# Substitutions in a minibinder against a PqqD family protein

The target is a PqqD family protein, and the binder is an 82-residue minibinder. All structures here are modeled, so every effect on binding is a prediction rather than a measurement.

Target sequence: MVSDPATIYPIRSEHVTWKALDGESVLLHLETGVYFSLNETGTAAWELFDGATPLAAVGEAICARFNVSAEQVRQDLFELTQTLQEEGLVEIHEDPATPPGTDRS

Starting design: RRYRILVVAIDKNGNKRERELRPLFSKEGERYFTRKEVRRYIPVLRELLKGAKEYEKKTGKKIYFIILDENGNIVRTLYPNQ

Predicted structure:
Amino acid sequence: MVSDPATIYPIRSEHVTWKALDGESVLLHLETGVYFSLNETGTAAWELFDGATPLAAVGEAICARFNVSAEQVRQDLFELTQTLQEEGLVEIHEDPATPPGTDRS
Amino acid sequence: RRYRILVVAIDKNGNKRERELRPLFSKEGERYFTRKEVRRYIPVLRELLKGAKEYEKKTGKKIYFIILDENGNIVRTLYPNQ
């Protein structure tokens, strides 16, 4: 696993169902039964985990949206993605996924 | 009053696993929900169970939630069809 946030691309697991409510969200892994709640900033990050957005860009969006320091976001976001990966809620790819709406067939 | 929420997962072979739900970014050590929080979360949990219902049809794996009071008594069980 490469720890450079510009080179890693988190993607939400296809086995996870989730629902946002009032800016927070709950996640449920349908294979394992793992359940997580995310606060507002975690939810915003989770919504950007599409496999096509590098972690660095997610961090920039969080800084802009929530007016928080880049250093705090970088640390929190790295810890969040590591925790989510350990629980199987996200996958970490070193190459970007095919963007939505792109038909490469 | 304080409540706990458990998720129960049963695989296609009938093996059962229970996990306690905890918020990812909540205060360290927080395990409990207030009655107001439980009431707010029940509709959200039911939406999650719609996905669990479809997954059960395809895989045979079951997921449901149990809400317990602080003494461990079952207050409510949420199944995918309820």

The starting design lies across the target's β-strands. On the binder's helix, L48 rests against target T17, W18, K19, V26 and L28, V44 meets target K19 and L21, and E47 also touches target K19. Binder R40 forms a salt bridge with target D22.

Binder Y55, K61 and I63 gather around target L28, L30 and E31. Binder V7 and R19 cover the target's T32–V34 stretch, while binder loop residues L21 and L24 touch target Y35 and S37, respectively. Each design is built on and compared with the reference, the best design so far, beginning with this one.

## 1. V7→T + R19→T + L48→A

The mutant V7→T + R19→T + L48→A is classified as affinity-reducing in the prediction. It yields no reliable bound structure, so its contacts are unknown. Alanine probably cannot cover the target surface under binder L48, and threonine lacks the reach of binder R19 toward target T32, but the individual effects cannot be separated. The starting design remains the reference.

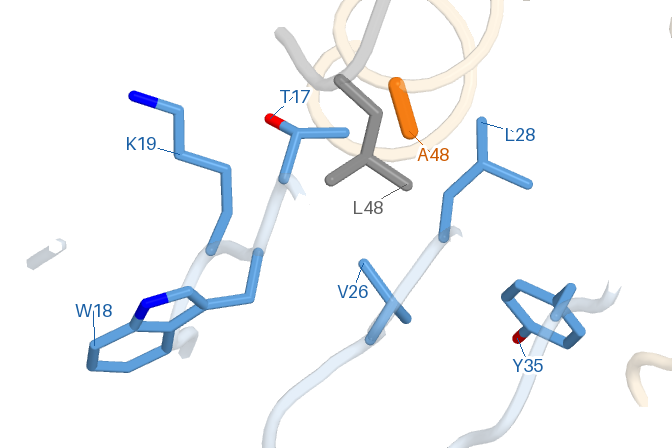
L48→A, with the old side chain in gray, the new one in orange, and target T17, W18, K19, V26, L28 and Y35 in blue. Throughout, dashed lines are the polar contacts of just the one model drawn; the text counts only contacts that most of the models share.

## 2. R19→H

Carrying R19→H, the modeled complex appears about as stable as the reference. On the binder's second strand, arginine hydrogen-bonds to the backbone of target T32 and lies against G33 and V34. Histidine keeps only the G33 contact, suggesting that the hydrogen bond is dispensable here. The substitution is not carried forward.

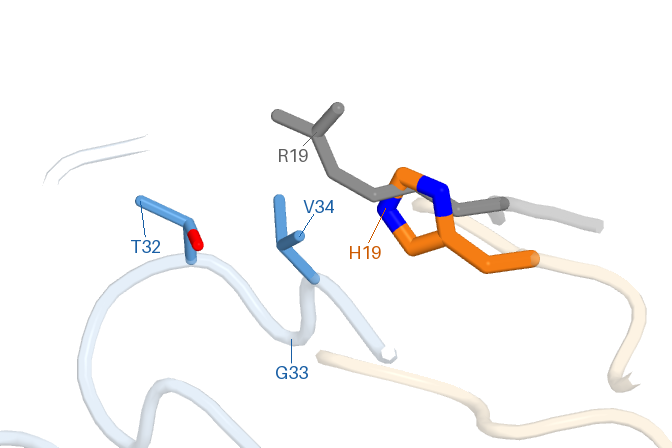
R19→H beside target T32, G33 and V34.

## 3. R40→E + V44→A + I74→T

Modeling suggests that with R40→E + V44→A + I74→T the binder roughly retains its affinity. Reversing the charge at helix position 40 removes the salt bridge to target D22, and binder A44 touches target L21 but no longer K19. Loop position 74 makes no lasting contact in either form. Opposing effects could be canceling, and the reference is unchanged.

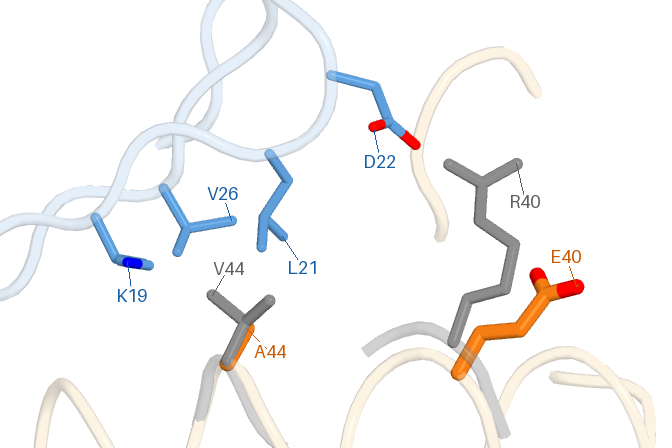
V44→A and R40→E with target K19, L21, D22 and V26.

## 4. A9→Y

Predicted affinity following A9→Y turns out lower. Alanine, on the binder's first strand, only grazes target T32 and G33. The tyrosine design cannot be placed with confidence, though a plausible reading is that its ring needs more room than this close approach allows. A9 stays.

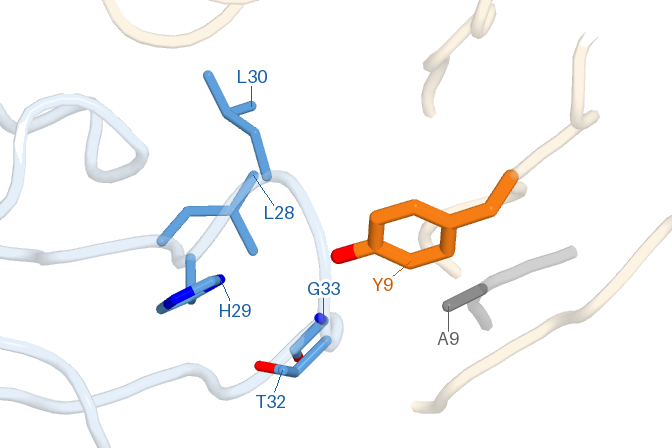
A9→Y near target L28, H29, L30, T32 and G33.

## 5. L48→R

Computed against the reference, L48→R is strongly negative for binding. The helix leucine lies across target strand residues that include the nonpolar V26 and L28. No dependable binding geometry emerges for arginine, presumably because its charged group is costly to bury on that surface. The substitution is dropped.

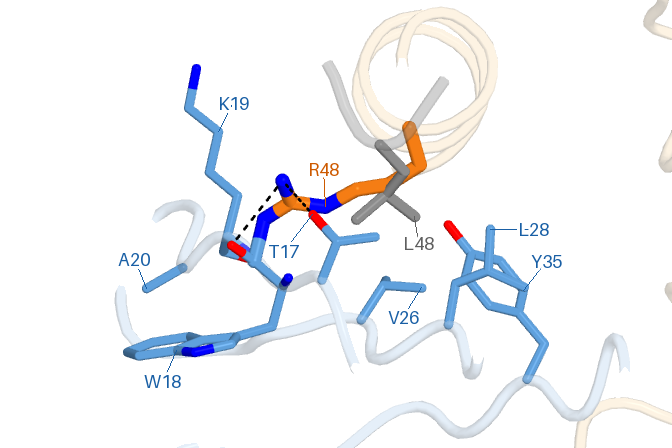
L48→R among target T17–A20, V26, L28 and Y35.

## 6. F25→D

Swapped into the reference, F25→D does not appreciably alter predicted binding. This loop phenylalanine only brushes target L38 and N39, while aspartate sits near the like charge of target E24. There seems to be little packing to lose, and water may screen the repulsion. The reference keeps F25.

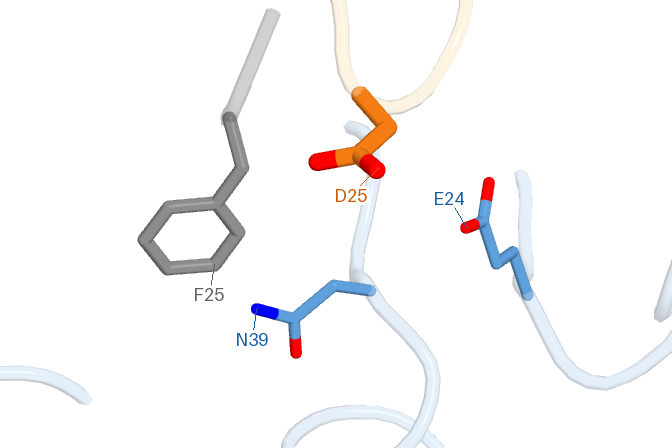
F25→D near target E24 and N39, with the old binder superimposed on the new pose.

## 7. K12→V

The mutant K12→V is classified as affinity-neutral in the model. Neither side chain engages the target consistently from this binder loop, which fits the result. Elsewhere, binder L48 loses its contact with target L28 at no evident cost. The substitution is not kept.

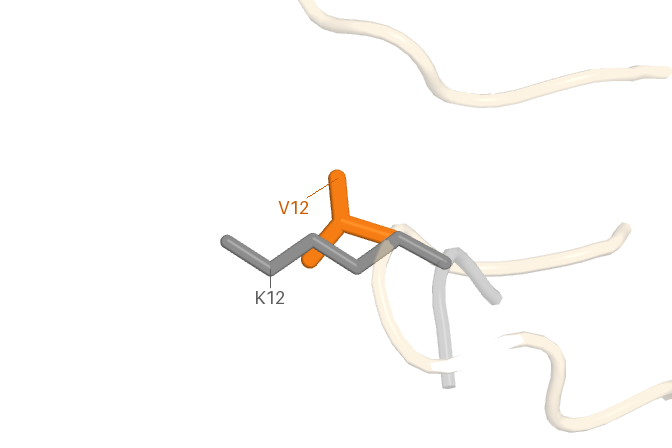
K12→V, with no target residue close enough to draw.

## 8. L48→D

Carrying L48→D, the modeled complex appears less stable than the reference. No well-defined arrangement replaces leucine's packing on the target strands. Aspartate is shorter and holds water tightly, so it likely suits target V26 and L28 poorly. Both signs of charge now fare badly at this position, and L48 stays.

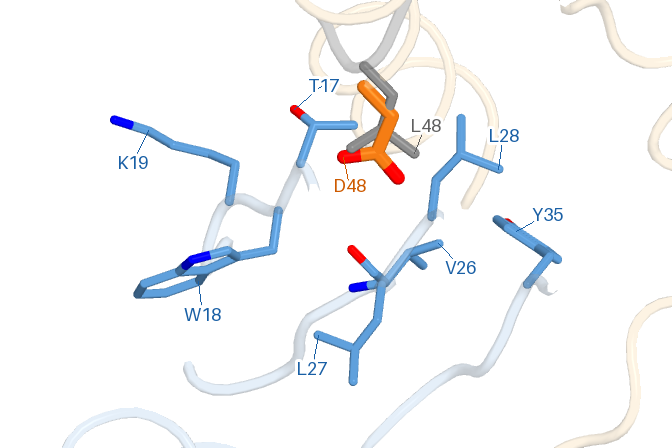
L48→D facing target T17–K19, V26–L28 and Y35.

## 9. R4→K + L24→F + L48→F

Modeling suggests that with R4→K + L24→F + L48→F the binder loses affinity. In the reference, strand residue R4 has no steady target partner, L24 touches target S37, and L48 covers the patch around target V26. Either new ring might crowd the interface, but the bound structure is too uncertain to assign blame. None of the substitutions is kept.

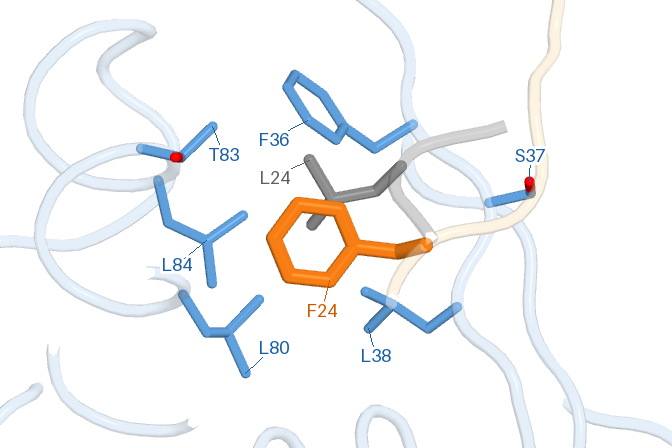
L24→F with target F36, S37, L38, L80, T83 and L84.

## 10. K61→V

Predicted affinity following K61→V comes out lower. This loop lysine lies along target E31 and forms a salt bridge with it. Valine is short and uncharged, so losing that pairing is a likely cause, although there is no trustworthy complex to inspect. K61 is retained.

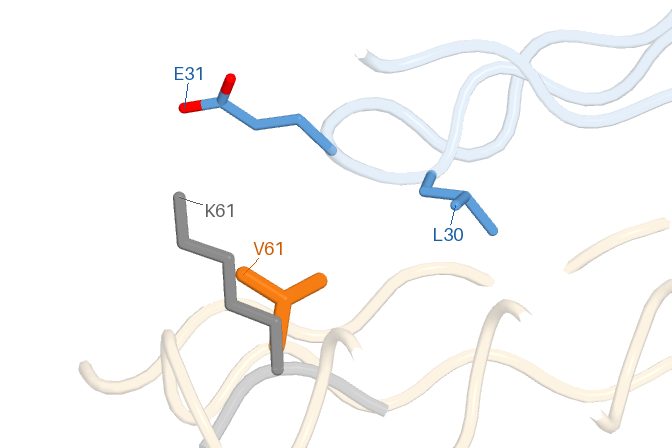
K61→V beside target L30 and E31.

## 11. L21→A + E47→D + L48→H

Computed against the reference, L21→A + E47→D + L48→H is negative for binding. The substitutions trim a loop contact with target Y35, shorten the acid beside target K19 and put a polar ring in place of L48. The model settles on no clear placement. Histidine is a suspect given the other results at position 48, but it is not tested alone. The reference stands.

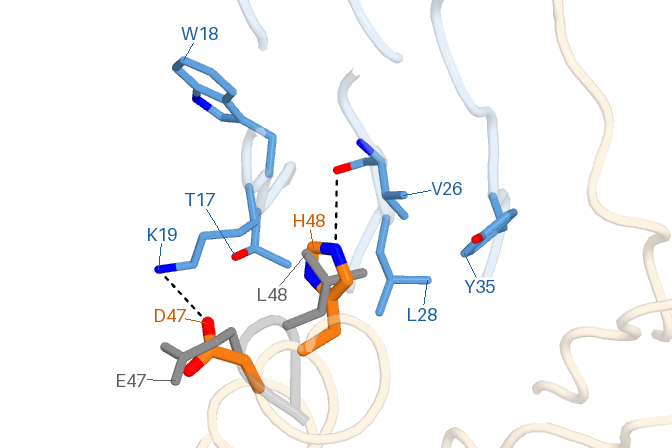
L48→H and E47→D with target T17, W18, K19, V26, L28 and Y35.

## 12. R19→Y

Swapped into the reference, R19→Y leaves predicted binding about the same. Tyrosine rests against target T32 and G33, giving up arginine's hydrogen bond and its contact with target V34. As with histidine, a ring appears to be an adequate replacement on this strand. The reference keeps R19.

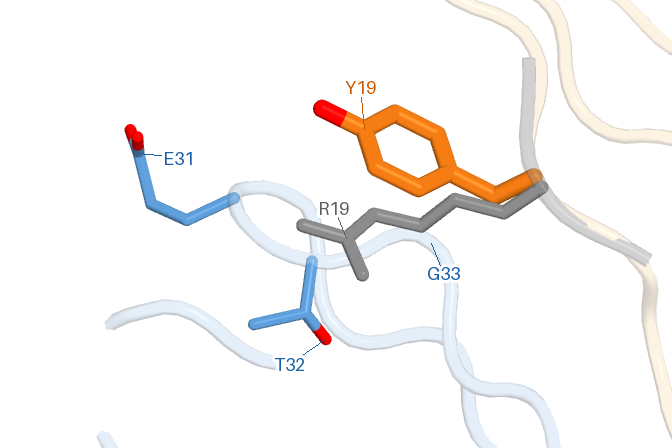
R19→Y near target E31, T32 and G33, with the old binder superimposed on the new pose.

## 13. E47→D

For the mutant E47→D, the predicted classification is affinity-neutral. Aspartate stays against target K19 and adds a salt bridge to it, a gain perhaps offset by its poorer fit in a helix. This points toward the other substitutions as the source of the loss in design 11. E47 stays.

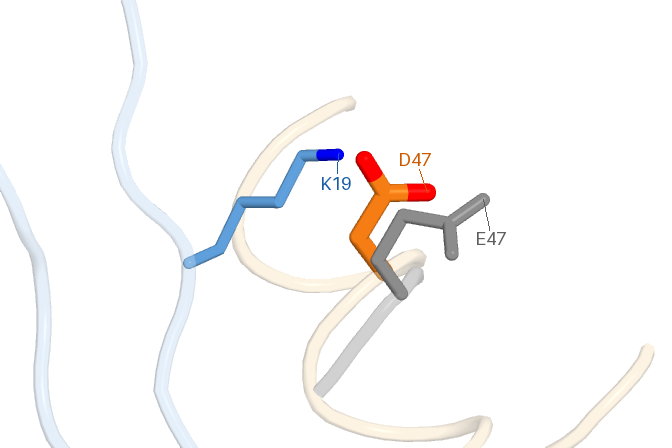
E47→D beside target K19.

## 14. V44→A

Carrying V44→A, the modeled complex appears more stable than the reference. The smaller helix residue keeps touching target K19 and releases target L21. Elsewhere, binder R22 gains a backbone-to-backbone hydrogen bond with target Y35 and a salt bridge with target E87, while binder K61 loses its packing against target E31.

The benefit may come from the binder settling differently, since local contact shrinks. The companion substitutions in design 3 may have masked it. This design becomes the reference.

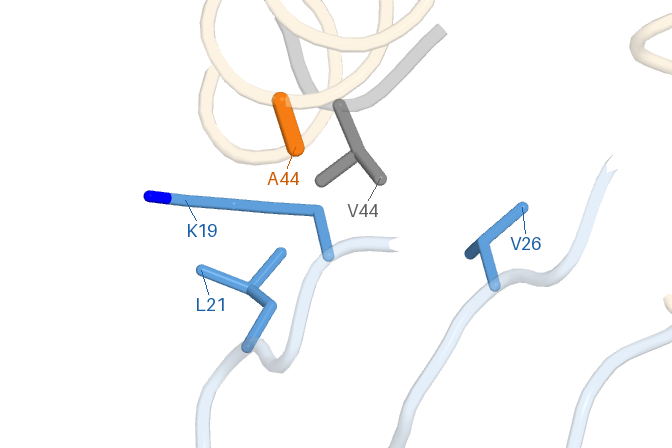
V44→A with target K19, L21 and V26.

## 15. R19→F

Modeling suggests that with R19→F the binder loses affinity. Phenylalanine touches target G33, whereas arginine hydrogen-bonds to the target's T32 backbone and meets V34. Binder R22 also loses its new links to target Y35 and E87. Since other rings are tolerated in the starting design, the cost may lie in disturbing the arrangement that accompanies A44. Design 14 remains the reference.

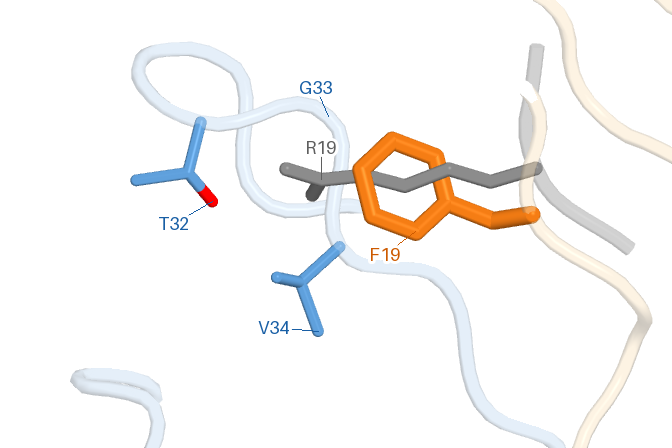
R19→F beside target T32, G33 and V34.

## 16. R19→M + L24→F + L48→V

Predicted affinity following R19→M + L24→F + L48→V turns out lower. Binder M19 touches target G33 and V34 without the hydrogen bond to T32. Binder F24 keeps the backbone bond with target S37 and the contact with L38, but trades target F36 for L80. Binder V48 still reaches all of leucine's partners.

Binder L21 even gains a backbone hydrogen bond to target Y35, and binder L45 meets target V26. The contacts do not readily explain the loss, and the design is set aside.

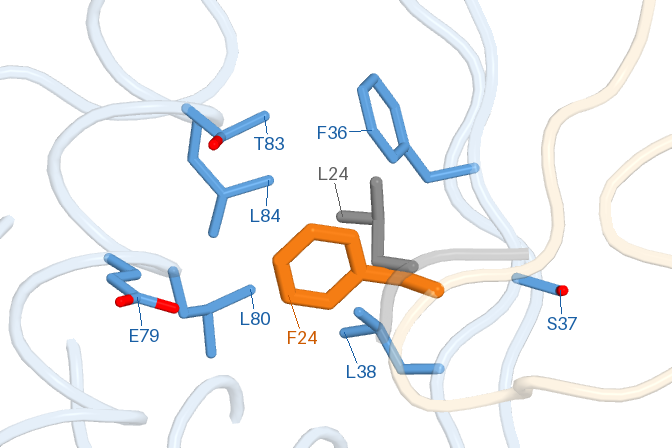
L24→F among target F36–L38, E79, L80, T83 and L84.

## 17. R19→F + E20→P + A44→V

Computed against the reference, R19→F + E20→P + A44→V is strongly positive for binding. Binder F19 gives up the hydrogen bond to target T32 and lies against target G33 and Y35. Loop residue P20, like the glutamate before it, only skims Y35, and the restored V44 regains target L21.

New packing joins binder V7 to target L28, binder L24 to target L84, and binder L48 to target K19. Binder R22 loses its links to target Y35 and E87, and binder Y41 leaves target V26.

R19→F alone is unfavorable, and A44→V undoes an earlier gain, so context seems to matter. Proline may stiffen the loop in a shape that suits F19, but no design isolates it. All three substitutions enter the new reference.

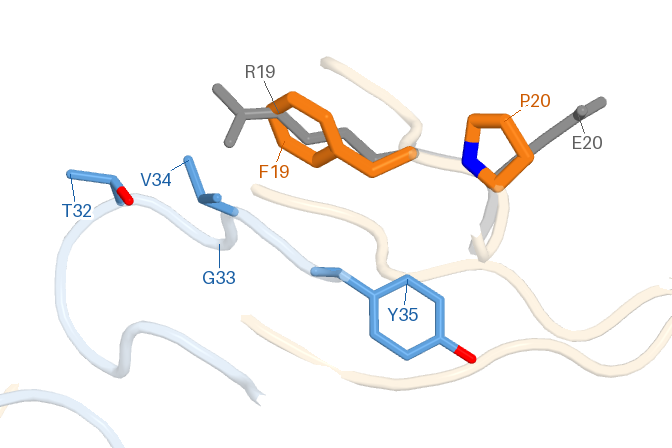
R19→F and E20→P with target T32, G33, V34 and Y35.

## 18. V7→S

Swapped into the reference, V7→S boosts predicted binding. Valine on the binder's first strand touches target L28, G33 and Y35. Serine keeps the Y35 contact and hydrogen-bonds to the G33 backbone, suggesting that a small hydroxyl suits the main chain exposed at this glycine.

Binder R22 regains its links to target Y35 and E87, and binder F19 shifts from target Y35 to V34. Binder Y55 and F65 lose packing against target H15 and L28, respectively. This design becomes the reference.

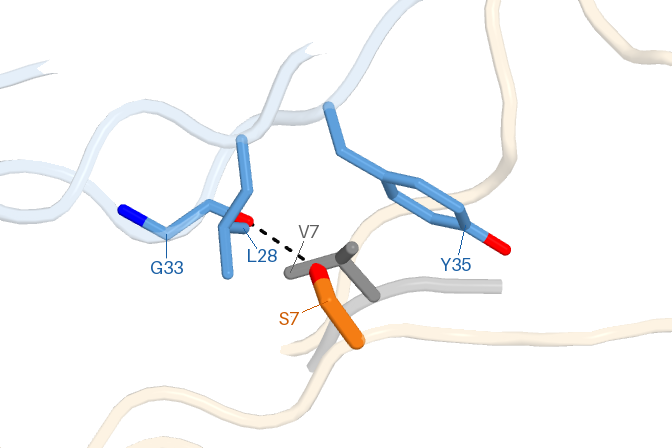
V7→S with target L28, G33 and Y35.

## 19. F19→M + L48→T + I63→Y

The mutant F19→M + L48→T + I63→Y is classified as strongly affinity-reducing in the prediction. Binder M19 keeps target V34 but loses G33. Binder T48 makes a backbone hydrogen bond to target T17 and touches W18, but no longer reaches V26 or L28. On the third strand, binder Y63 keeps target L28 and L30, adds G33 and hydrogen-bonds to the L30 backbone.

Elsewhere, binder Y41 gains a hydrogen bond to target E24, binder I5 loses its backbone bond to target Y35, and binder K61 stops packing against target E31. The new polar contacts may not repay the lost nonpolar packing, though no single substitution can be blamed. None is kept.

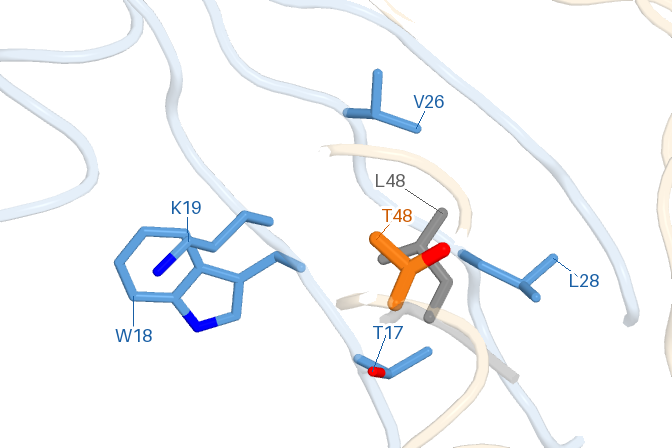
L48→T with target T17, W18, K19, V26 and L28.

## The final design

Design 18 is the best overall, and its predicted binding is far better than that of the start. It carries V7→S + R19→F + E20→P, with position 44 back at valine, and its interface is modeled with confidence.

Final sequence: RRYRILSVAIDKNGNKREFPLRPLFSKEGERYFTRKEVRRYIPVLRELLKGAKEYEKKTGKKIYFIILDENGNIVRTLYPNQ

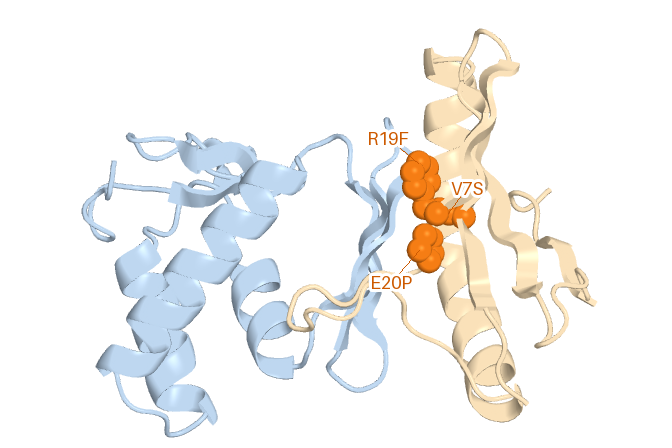
The whole final complex, with the target in pale blue, the binder in pale orange and the side chains that differ from the start as orange spheres.

## What this target wants from a binder

The predictions favor leucine at binder position 48, over target T17, W18, V26 and L28. Every design that replaces it ranks lower, although only arginine and aspartate are tested alone. They also favor lysine at binder position 61, opposite target E31, where binder Y55 and the nonpolar I63 cover the neighboring surface.

Near target G33, the models prefer a small hydrogen-bonding serine at position 7 and alanine over tyrosine at position 9. Phenylalanine at 19 does well together with P20 and V44, but poorly with E20 and A44. The binder's L21–F25 loop completes the interface, pairing its backbone with target Y35 and S37, laying nonpolar side chains on the target's strand and helix, and offering R22 to target E87.

Binder positions 12, 25 and 47 tolerate the single substitutions tried. The predictions argue against charge at 48, a bulky ring at 9 and removal of the salt bridge at 61, and they suggest judging positions 19 and 44 together with the rest of the design.